# Side-chain swaps in a nanobody against an Hpt domain

An aspartate on one of the target's helices draws arginines from separate loops of the starting nanobody. The target is an Hpt domain-containing protein, and the site around this aspartate is a helical surface of mixed charged and nonpolar residues. All structures and binding effects here are computed, and none is measured.

Target: MSGPQDPVVAEAMNRLWQKYLPQIEERVATLQRAADSLASGDLSPIEQKKAASDAHKLAGVLGTFGLTDGTDLAREAEGLYEGSEEEMRRLAARLATIAEGLQAMIANRK

Starting nanobody: QVQLQESGGGLVQPGGSLRLSCTASESDDSIFRMGWYRQISGKERELVARILVLTKYTDYSDSVKGRFTITRDNTKNTVYLQMNSLKRGDTAVYYCNARLLDPRSTSDIWGQGTQVTVSS

Modelled complex:
């Protein structure tokens, strides 16, 4: 069973990572801004929908690169932004923590 | 620090059932995922089942799909693994895991493990 340890596969994955990194960074920034807006009481329905959409896309792309924790956290963020407003507001600090954690994972993935 | 206490392991015949429990010593908002892993003798620890704490999304290894079910009781900080149709190949030490997000890093908490033996 071959895996990402193969040198040719690892090089190809690094090239893909560099290609997608700006888009990944942009989607994490969306989540950071949404969490900030939620904490200040200023999250609009448009911003909320965009946060849910970007969280969904992050879960997919981070899974492609083997960042399973990132996939799981992004799915959690998606669920919270798509769920009840009461639950989302109750867990605003957690959404901020998720965005910060995703940023750290991306920064550490060299 | 949160500690995990497993219970429910034991000896069972092929085709039998067991239910494992894992209770966290206190609630911890940094836990985002809990799950069960197992170590079959001579092999590396492998995922069995996992559940996301808030959304309850579940994931299973292919070898246990349809036979094992993970659930969580939020009010008791407890996850369960219902294991049905047990096979001799399911014999292993089963470990509970909690995955934590400390704002900029992730870490694991592991239980001490509980032995499941499927033998006639």
């Amino acid at each position: 069973m071959s895996g990402p340890q193969d040198p040719v596969v690892a090089e190809a994955m690094n090239r893909l990572w560099q290609k997608y990194l700006p888009q990944i960074e942009e989607r994490v920034a969306t989540l950071q801004r949404a969490a900030d807006s939620l904490a200040s009481g200023d999250l609009s329905p448009i911003e909320q929908k965009k946060a849910a959409s970007d969280a969904h896309k992050l879960a997919g792309v981070l899974g492609t690169f083997g960042l399973t924790d990132g996939t799981d956290l992004a799915r959690e963020a998606e669920g919270l932004y798509e769920g009840s407003e009461e639950e989302m507001r109750r867990l605003a600090a957690r959404l901020a923590t998720i965005a910060e954690g995703l940023q750290a994972m991306i920064a550490n993935r060299k | 620090q949160v500690q995990l206490q497993e219970s429910g392991g034991g000896l069972v015949q092929p085709g039998g059932s067991l239910r494992l429990s894992c209770t966290a010593s206190e609630s911890d908002d940094s836990i985002f995922r809990m799950g069960w892993y197992r170590q079959i003798s001579g092999k590396e620890r492998e995922l069995v089942a996992r559940i996301l704490v808030l959304t309850k999304y579940t994931d299973y290894s292919d070898s246990v799909k349809g036979r094992f079910t993970i659930t969580r009781d939020n009010t008791k900080n407890t996850v369960y693994l219902q294991m049905n149709s047990l096979k001799r190949g399911d014999t292993a030490v089963y470990y509970c895991n909690a995955r934590l997000l400390d704002p900029r890093s992730t870490s694991d908490i592991w239980g001490q493990g509980t032995q499941v033996t499927v033998s006639s």

Numbering runs sequentially along each chain, without an antibody scheme. The aspartate is target D69, which forms salt bridges with binder R33 and R99. Each trial is compared with the reference, the best design so far. Swapped residues always belong to the binder.

## 1. L54T

L54T is predicted to stabilize the complex greatly. In CDR2, leucine lies against target E76, L80, L91 and R94. Threonine gives up L91 and R94, keeps the other contacts and adds a hydrogen bond to E76. A small hydroxyl-bearing side chain probably suits this carboxylate better than a purely nonpolar one. The swap enters the reference.

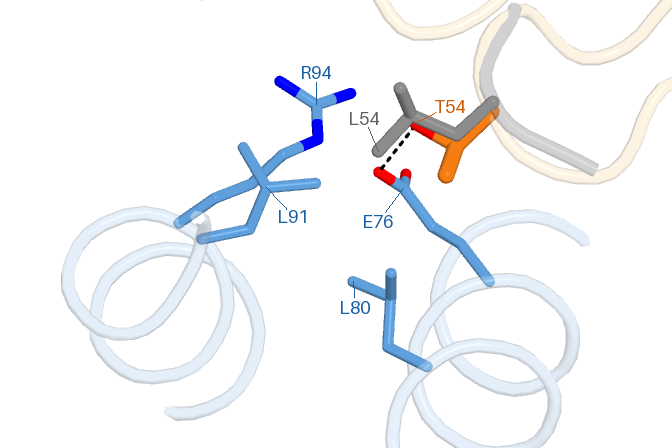
L54T beside target E76, L80, L91 and R94, with the old side chain gray, the new one orange and target residues blue. Dashes in these pictures mark polar contacts in a single prediction; only those that persist from model to model count as bonds in the text.

## 2. T55I/Y57R

With T55I/Y57R, predicted binding is stronger. At CDR2 position 55, threonine touches only target E76, whereas isoleucine spans R75, E76 and G79. R57 rests against target R75 as the tyrosine did, though it brings like charges together. The wider nonpolar contact of I55 is a plausible source of the gain, but the effects cannot be separated. Both swaps join L54T in the reference.

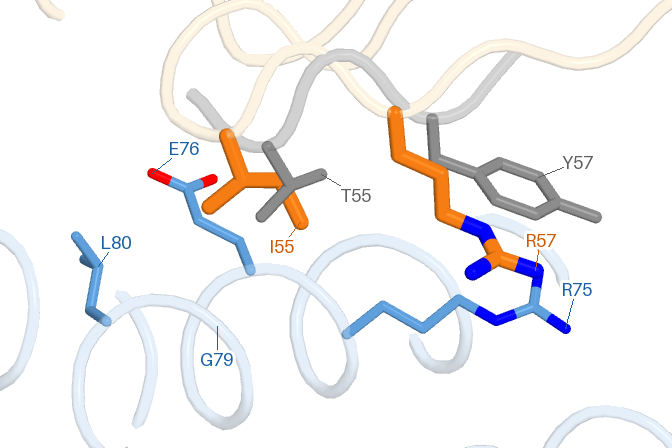
T55I/Y57R with target R75, E76, G79 and L80.

## 3. L101A

L101A underperforms badly in silico. The CDR3 leucine covers target L73, T97 and G101, while alanine makes only a backbone hydrogen bond to R94. Binder P103 gains contact with T97 and G101, but apparently cannot replace the missing nonpolar bulk. The reference keeps L101.

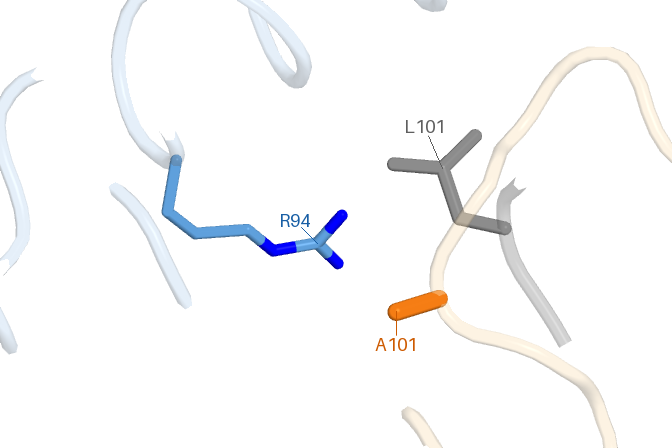
L101A near target R94, with the old binder laid onto the new pose.

## 4. R57S/D59K

The calculation disfavors R57S/D59K. In CDR2, R57 leans on target R75 and D59 grazes it, but neither replacement keeps a consistent hold on the target. Serine's short reach or the charge reversal near R75 could be responsible. Neither swap is kept.

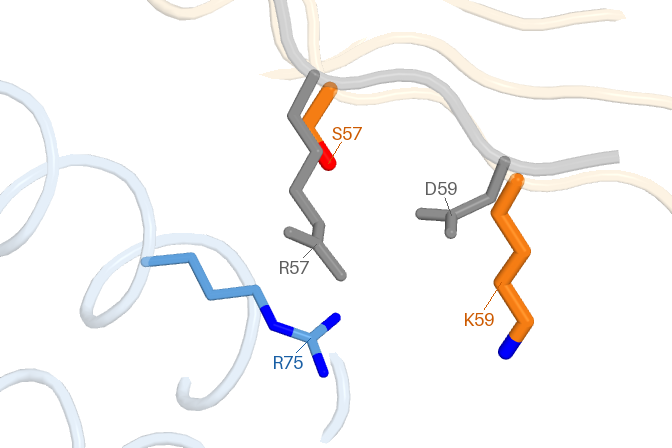
R57S/D59K with target R75.

## 5. I31L

I31L is predicted to be very damaging. In CDR1, isoleucine only brushes target R94, and leucine makes a backbone hydrogen bond to it. Elsewhere, binder F32 loses D69 and T54 loses its close fit against E76 and L80, while I55 and L101 gain contacts. The changed branching may shift the loops, though the local contacts do not explain so large a penalty. I31 stays.

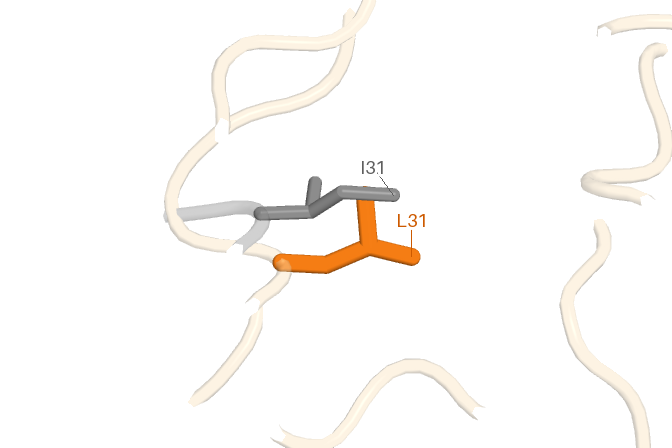
I31L, with no target residue near enough to be drawn.

## 6. L101S/R104Q

Predicted binding is much weaker with L101S/R104Q. Serine gives up the leucine's nonpolar patch and only skims target L73 and R94. Also in CDR3, glutamine loses the arginine's salt bridge to E100 and its contact with A104. Shrinking L101 is already costly alone, so the share of R104Q is unknown. The pair is dropped.

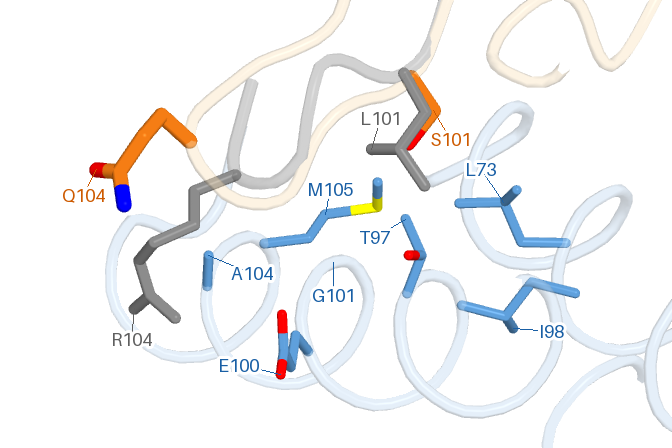
L101S/R104Q with target L73, T97, E100, G101 and A104.

## 7. R33T

R33T is predicted to destabilize the complex severely. The CDR1 arginine forms salt bridges with target D69 and D72, whereas threonine merely touches D72. A short, neutral side chain likely leaves this acidic pair poorly compensated. The reference retains R33.

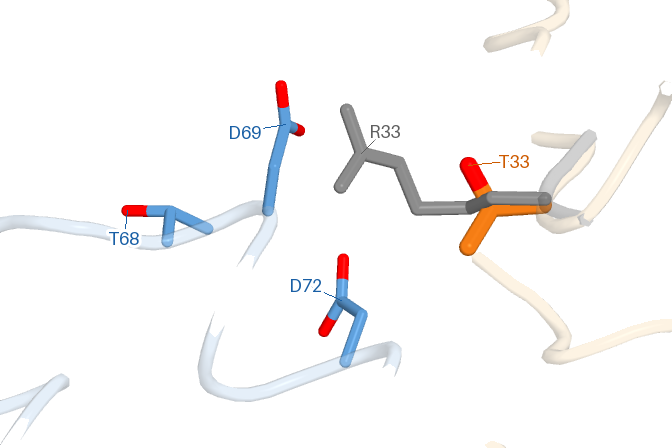
R33T with target T68, D69 and D72.

## 8. I55F/R104Y

I55F/R104Y is strongly disfavored by the calculation. Phenylalanine finds no lasting contact where isoleucine covers target R75, E76 and G79. Tyrosine loses the E100 salt bridge and only grazes A104 and N108. Both rings replace existing interactions with very little, so either could account for the result. Neither is carried forward.

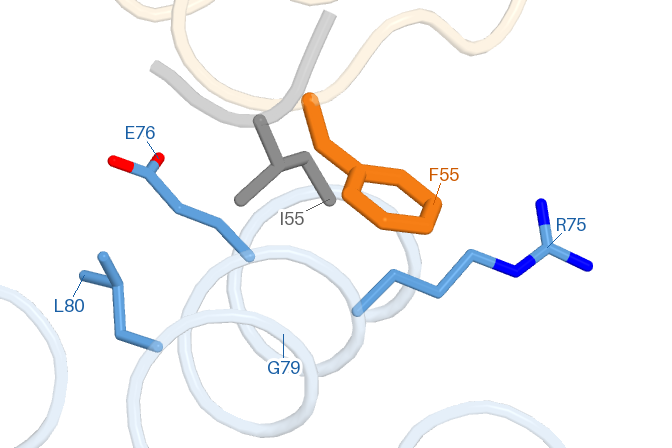
I55F with target R75, E76, G79 and L80.

## 9. R33K

R33K underperforms in silico. Lysine preserves the salt bridges to target D69 and D72, which probably explains why it costs less than threonine. The contacts do not show why it trails arginine, although a broad guanidinium group may span neighboring carboxylates better than a single amine. The swap is set aside.

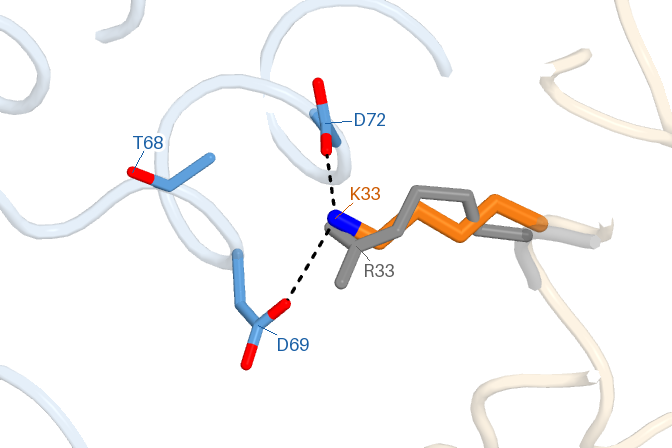
R33K with target T68, D69 and D72.

## 10. L101A/T106P

The calculation finds L101A/T106P highly damaging. The variant cannot be placed reliably on the target, so its contacts are unknown. Alanine removes the bulk that covers target L73, T97 and G101. Proline lacks the hydroxyl of CDR3 T106, which hydrogen-bonds to D69, and it also constrains the backbone. Since L101A is very costly alone, the effect of proline remains open. Both swaps are discarded.

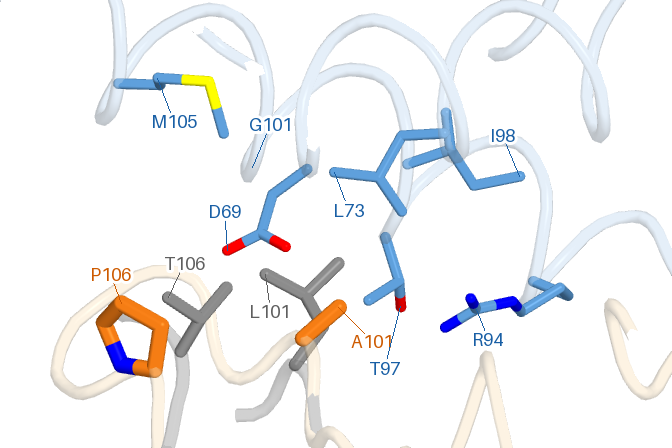
L101A/T106P with target D69, L73, T97, G101 and M105.

## 11. T106Y

T106Y is predicted to be tolerated, with essentially no change. Tyrosine gives up the hydrogen bond to target D69 but still touches that residue. It also reaches L73, G101 and M105 and hydrogen-bonds to the G101 backbone, while binder F32 loses contact with D72. Gains and losses appear to cancel, and the reference keeps T106.

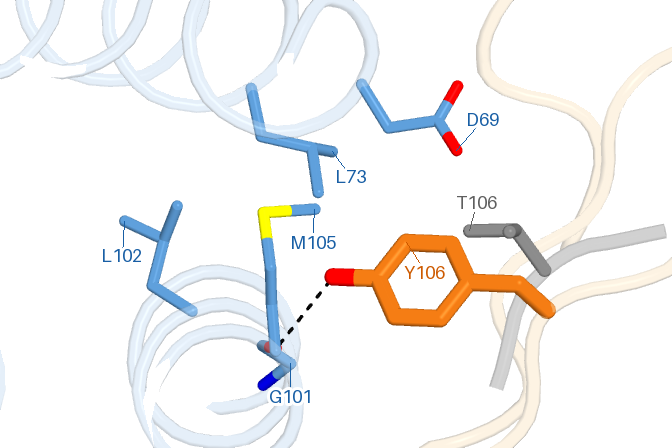
T106Y with target D69, L73, G101, L102 and M105.

## 12. F32L

F32L gives weaker predicted binding. The CDR1 phenylalanine lies across target D69, D72 and L73, and leucine reaches only D72 and L73. Among other shifts, binder L101 loses L73 and T54 loses L80. The flat ring may both fill this space and support the neighboring loops. F32 remains.

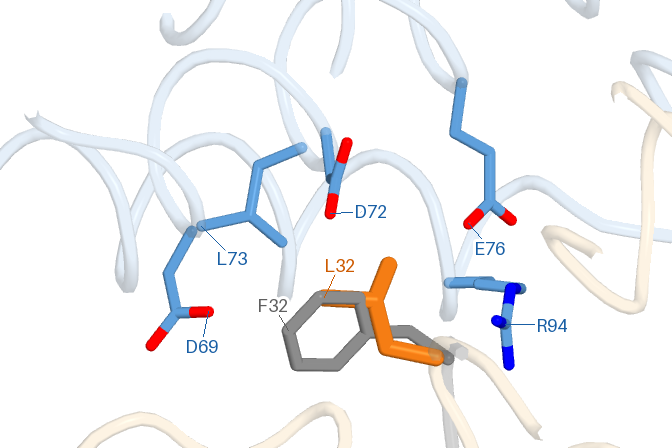
F32L with target D69, D72, L73, E76 and R94.

## 13. F32Y

F32Y is predicted to destabilize the complex greatly. Tyrosine keeps the ring's contacts and adds a hydrogen bond to target D69. However, binder T106 loses its own bond to D69, and I55 loses G79. The extra hydroxyl may crowd an aspartate that is already well supplied with partners, though the size of the penalty is hard to read from these changes. The swap is not kept.

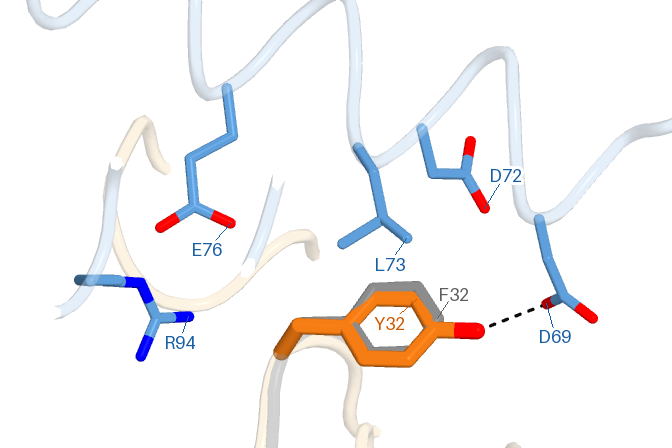
F32Y with target D69, D72, L73, E76 and R94.

## 14. T54V/D59T

T54V/D59T underperforms by a wide margin in silico. Valine resembles threonine in shape but cannot hydrogen-bond to target E76, and it trades contact with L80 for R94. T59 loses the faint contact with R75, and farther away binder R104 loses its E100 salt bridge. The result fits a role for the T54 hydroxyl, although D59T may contribute. The reference is unchanged.

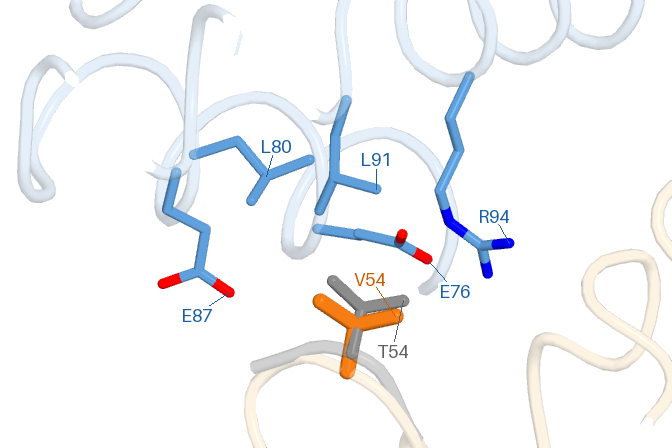
T54V with target E76, L80, E87, L91 and R94.

## 15. R33H

Predicted binding is far weaker with R33H. Histidine loses the salt bridges to target D69 and D72 and makes only glancing contact with D72. It is shorter than arginine and mostly uncharged at neutral pH. Together with the threonine and lysine results, this suggests that the position needs both reach and positive charge. R33 stays.

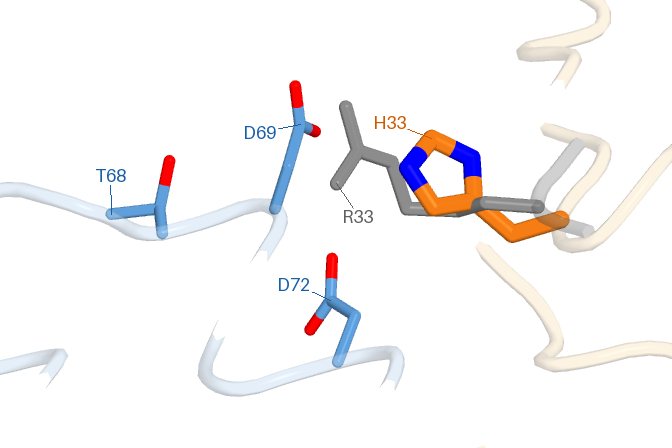
R33H with target T68, D69 and D72.

## 16. F32L/T54P

The calculation strongly disfavors F32L/T54P. No trustworthy binding arrangement emerges. Leucine removes the ring that covers target D69, D72 and L73, while proline removes the hydroxyl that bonds to E76 and may distort CDR2. F32L alone carries a smaller penalty, which suggests that proline adds to the damage in this pairing. Neither swap is adopted.

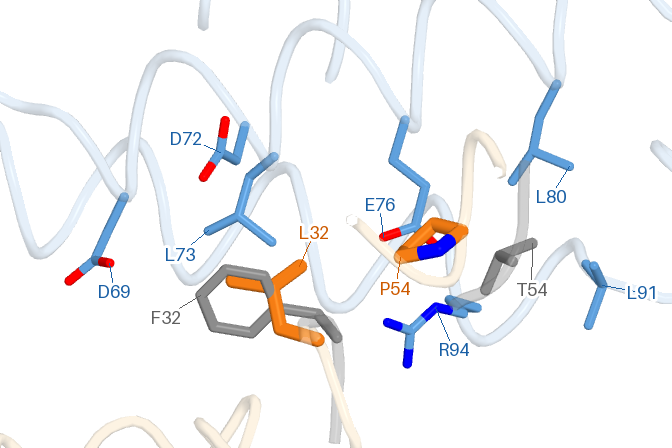
F32L/T54P laid onto the earlier design's pose, with target D69, D72, L73, E76 and L80.

## 17. R99Y

R99Y is predicted to be severely damaging. In the reference, this CDR3 arginine forms a salt bridge with target D69, which a neutral tyrosine cannot reproduce. The variant's position on the target is too uncertain to assign contacts, so the lost charge is a likely cause and the ring's shape a possible one. R99 is retained.

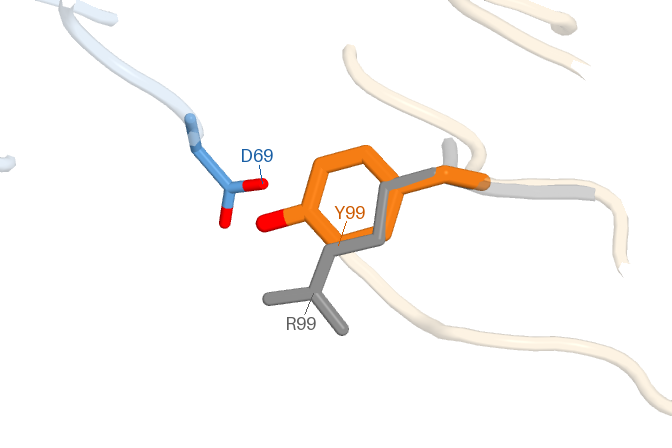
R99Y laid onto the earlier design's pose, with target D69.

## 18. I55W

I55W underperforms heavily in silico. The calculation cannot settle on a binding arrangement for it. Isoleucine fits against target R75, E76 and G79, and tryptophan may be too large for that spot, in keeping with the lost contacts of phenylalanine in trial 8. The reference keeps I55.

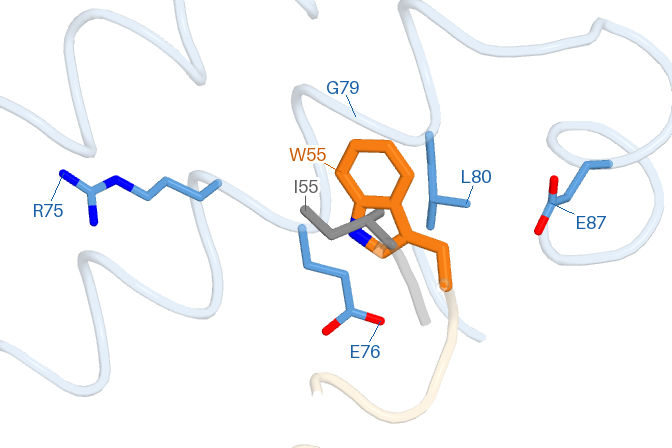
I55W with target R75, E76, G79, L80 and E87.

## 19. T106R

With T106R, predicted binding is much weaker. Threonine touches and hydrogen-bonds to target D69, while arginine makes no persistent contact despite its complementary charge. Binder R104 also loses E100 and A104. Size alone is an unlikely cause, since tyrosine is tolerated, but another positive charge near binder R99 and R104 may unsettle CDR3. The swap is dropped.

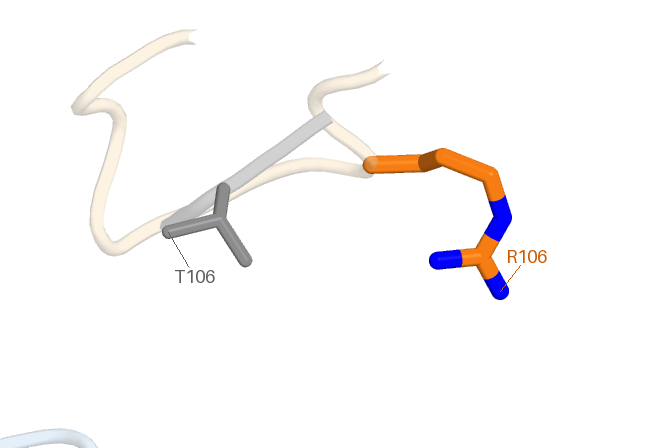
T106R with the old binder laid onto the new pose and no target residue close enough to be drawn.

## The resulting design

The best design is the reference from trial 2, carrying L54T/T55I/Y57R. Its predicted binding is much stronger than that of the starting nanobody, and its interface is modelled with confidence.

Final nanobody: QVQLQESGGGLVQPGGSLRLSCTASESDDSIFRMGWYRQISGKERELVARILVTIKRTDYSDSVKGRFTITRDNTKNTVYLQMNSLKRGDTAVYYCNARLLDPRSTSDIWGQGTQVTVSS

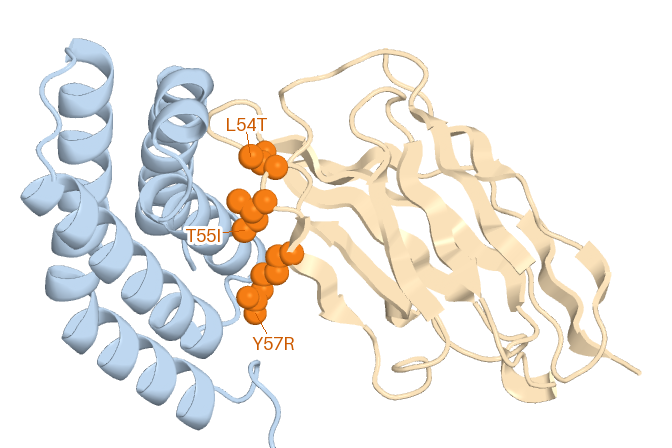
The whole final complex, with the target pale blue, the binder pale orange and the side chains that differ from the start as orange spheres.

## What this target wants from a binder

At target D69 and D72, the predictions favor arginine at binder positions 33 and 99, with phenylalanine at 32 reaching across to L73. Binder R50 also pairs with D72 but is untested. Position 106 accepts either threonine bonded to D69 or tyrosine extending toward G101 and M105.

Along target R75 to L80, the favored CDR2 has a small hydrogen-bonding threonine at 54 facing E76 and a medium-sized nonpolar isoleucine at 55. The latter's benefit is seen only together with R57. In CDR3, leucine at 101 is preferred over the L73, T97 and G101 patch. Binder R104 pairs with target E100 and seems worth keeping, although it is never changed alone.

The predictions argue against shrinking L101, neutralizing R33 or R99, placing large rings at 55 and adding positive charge at 106. Even conservative swaps such as I31L, F32Y and R33K are disfavored, and a new hydrogen bond is no assurance of a gain when existing contacts are lost with it.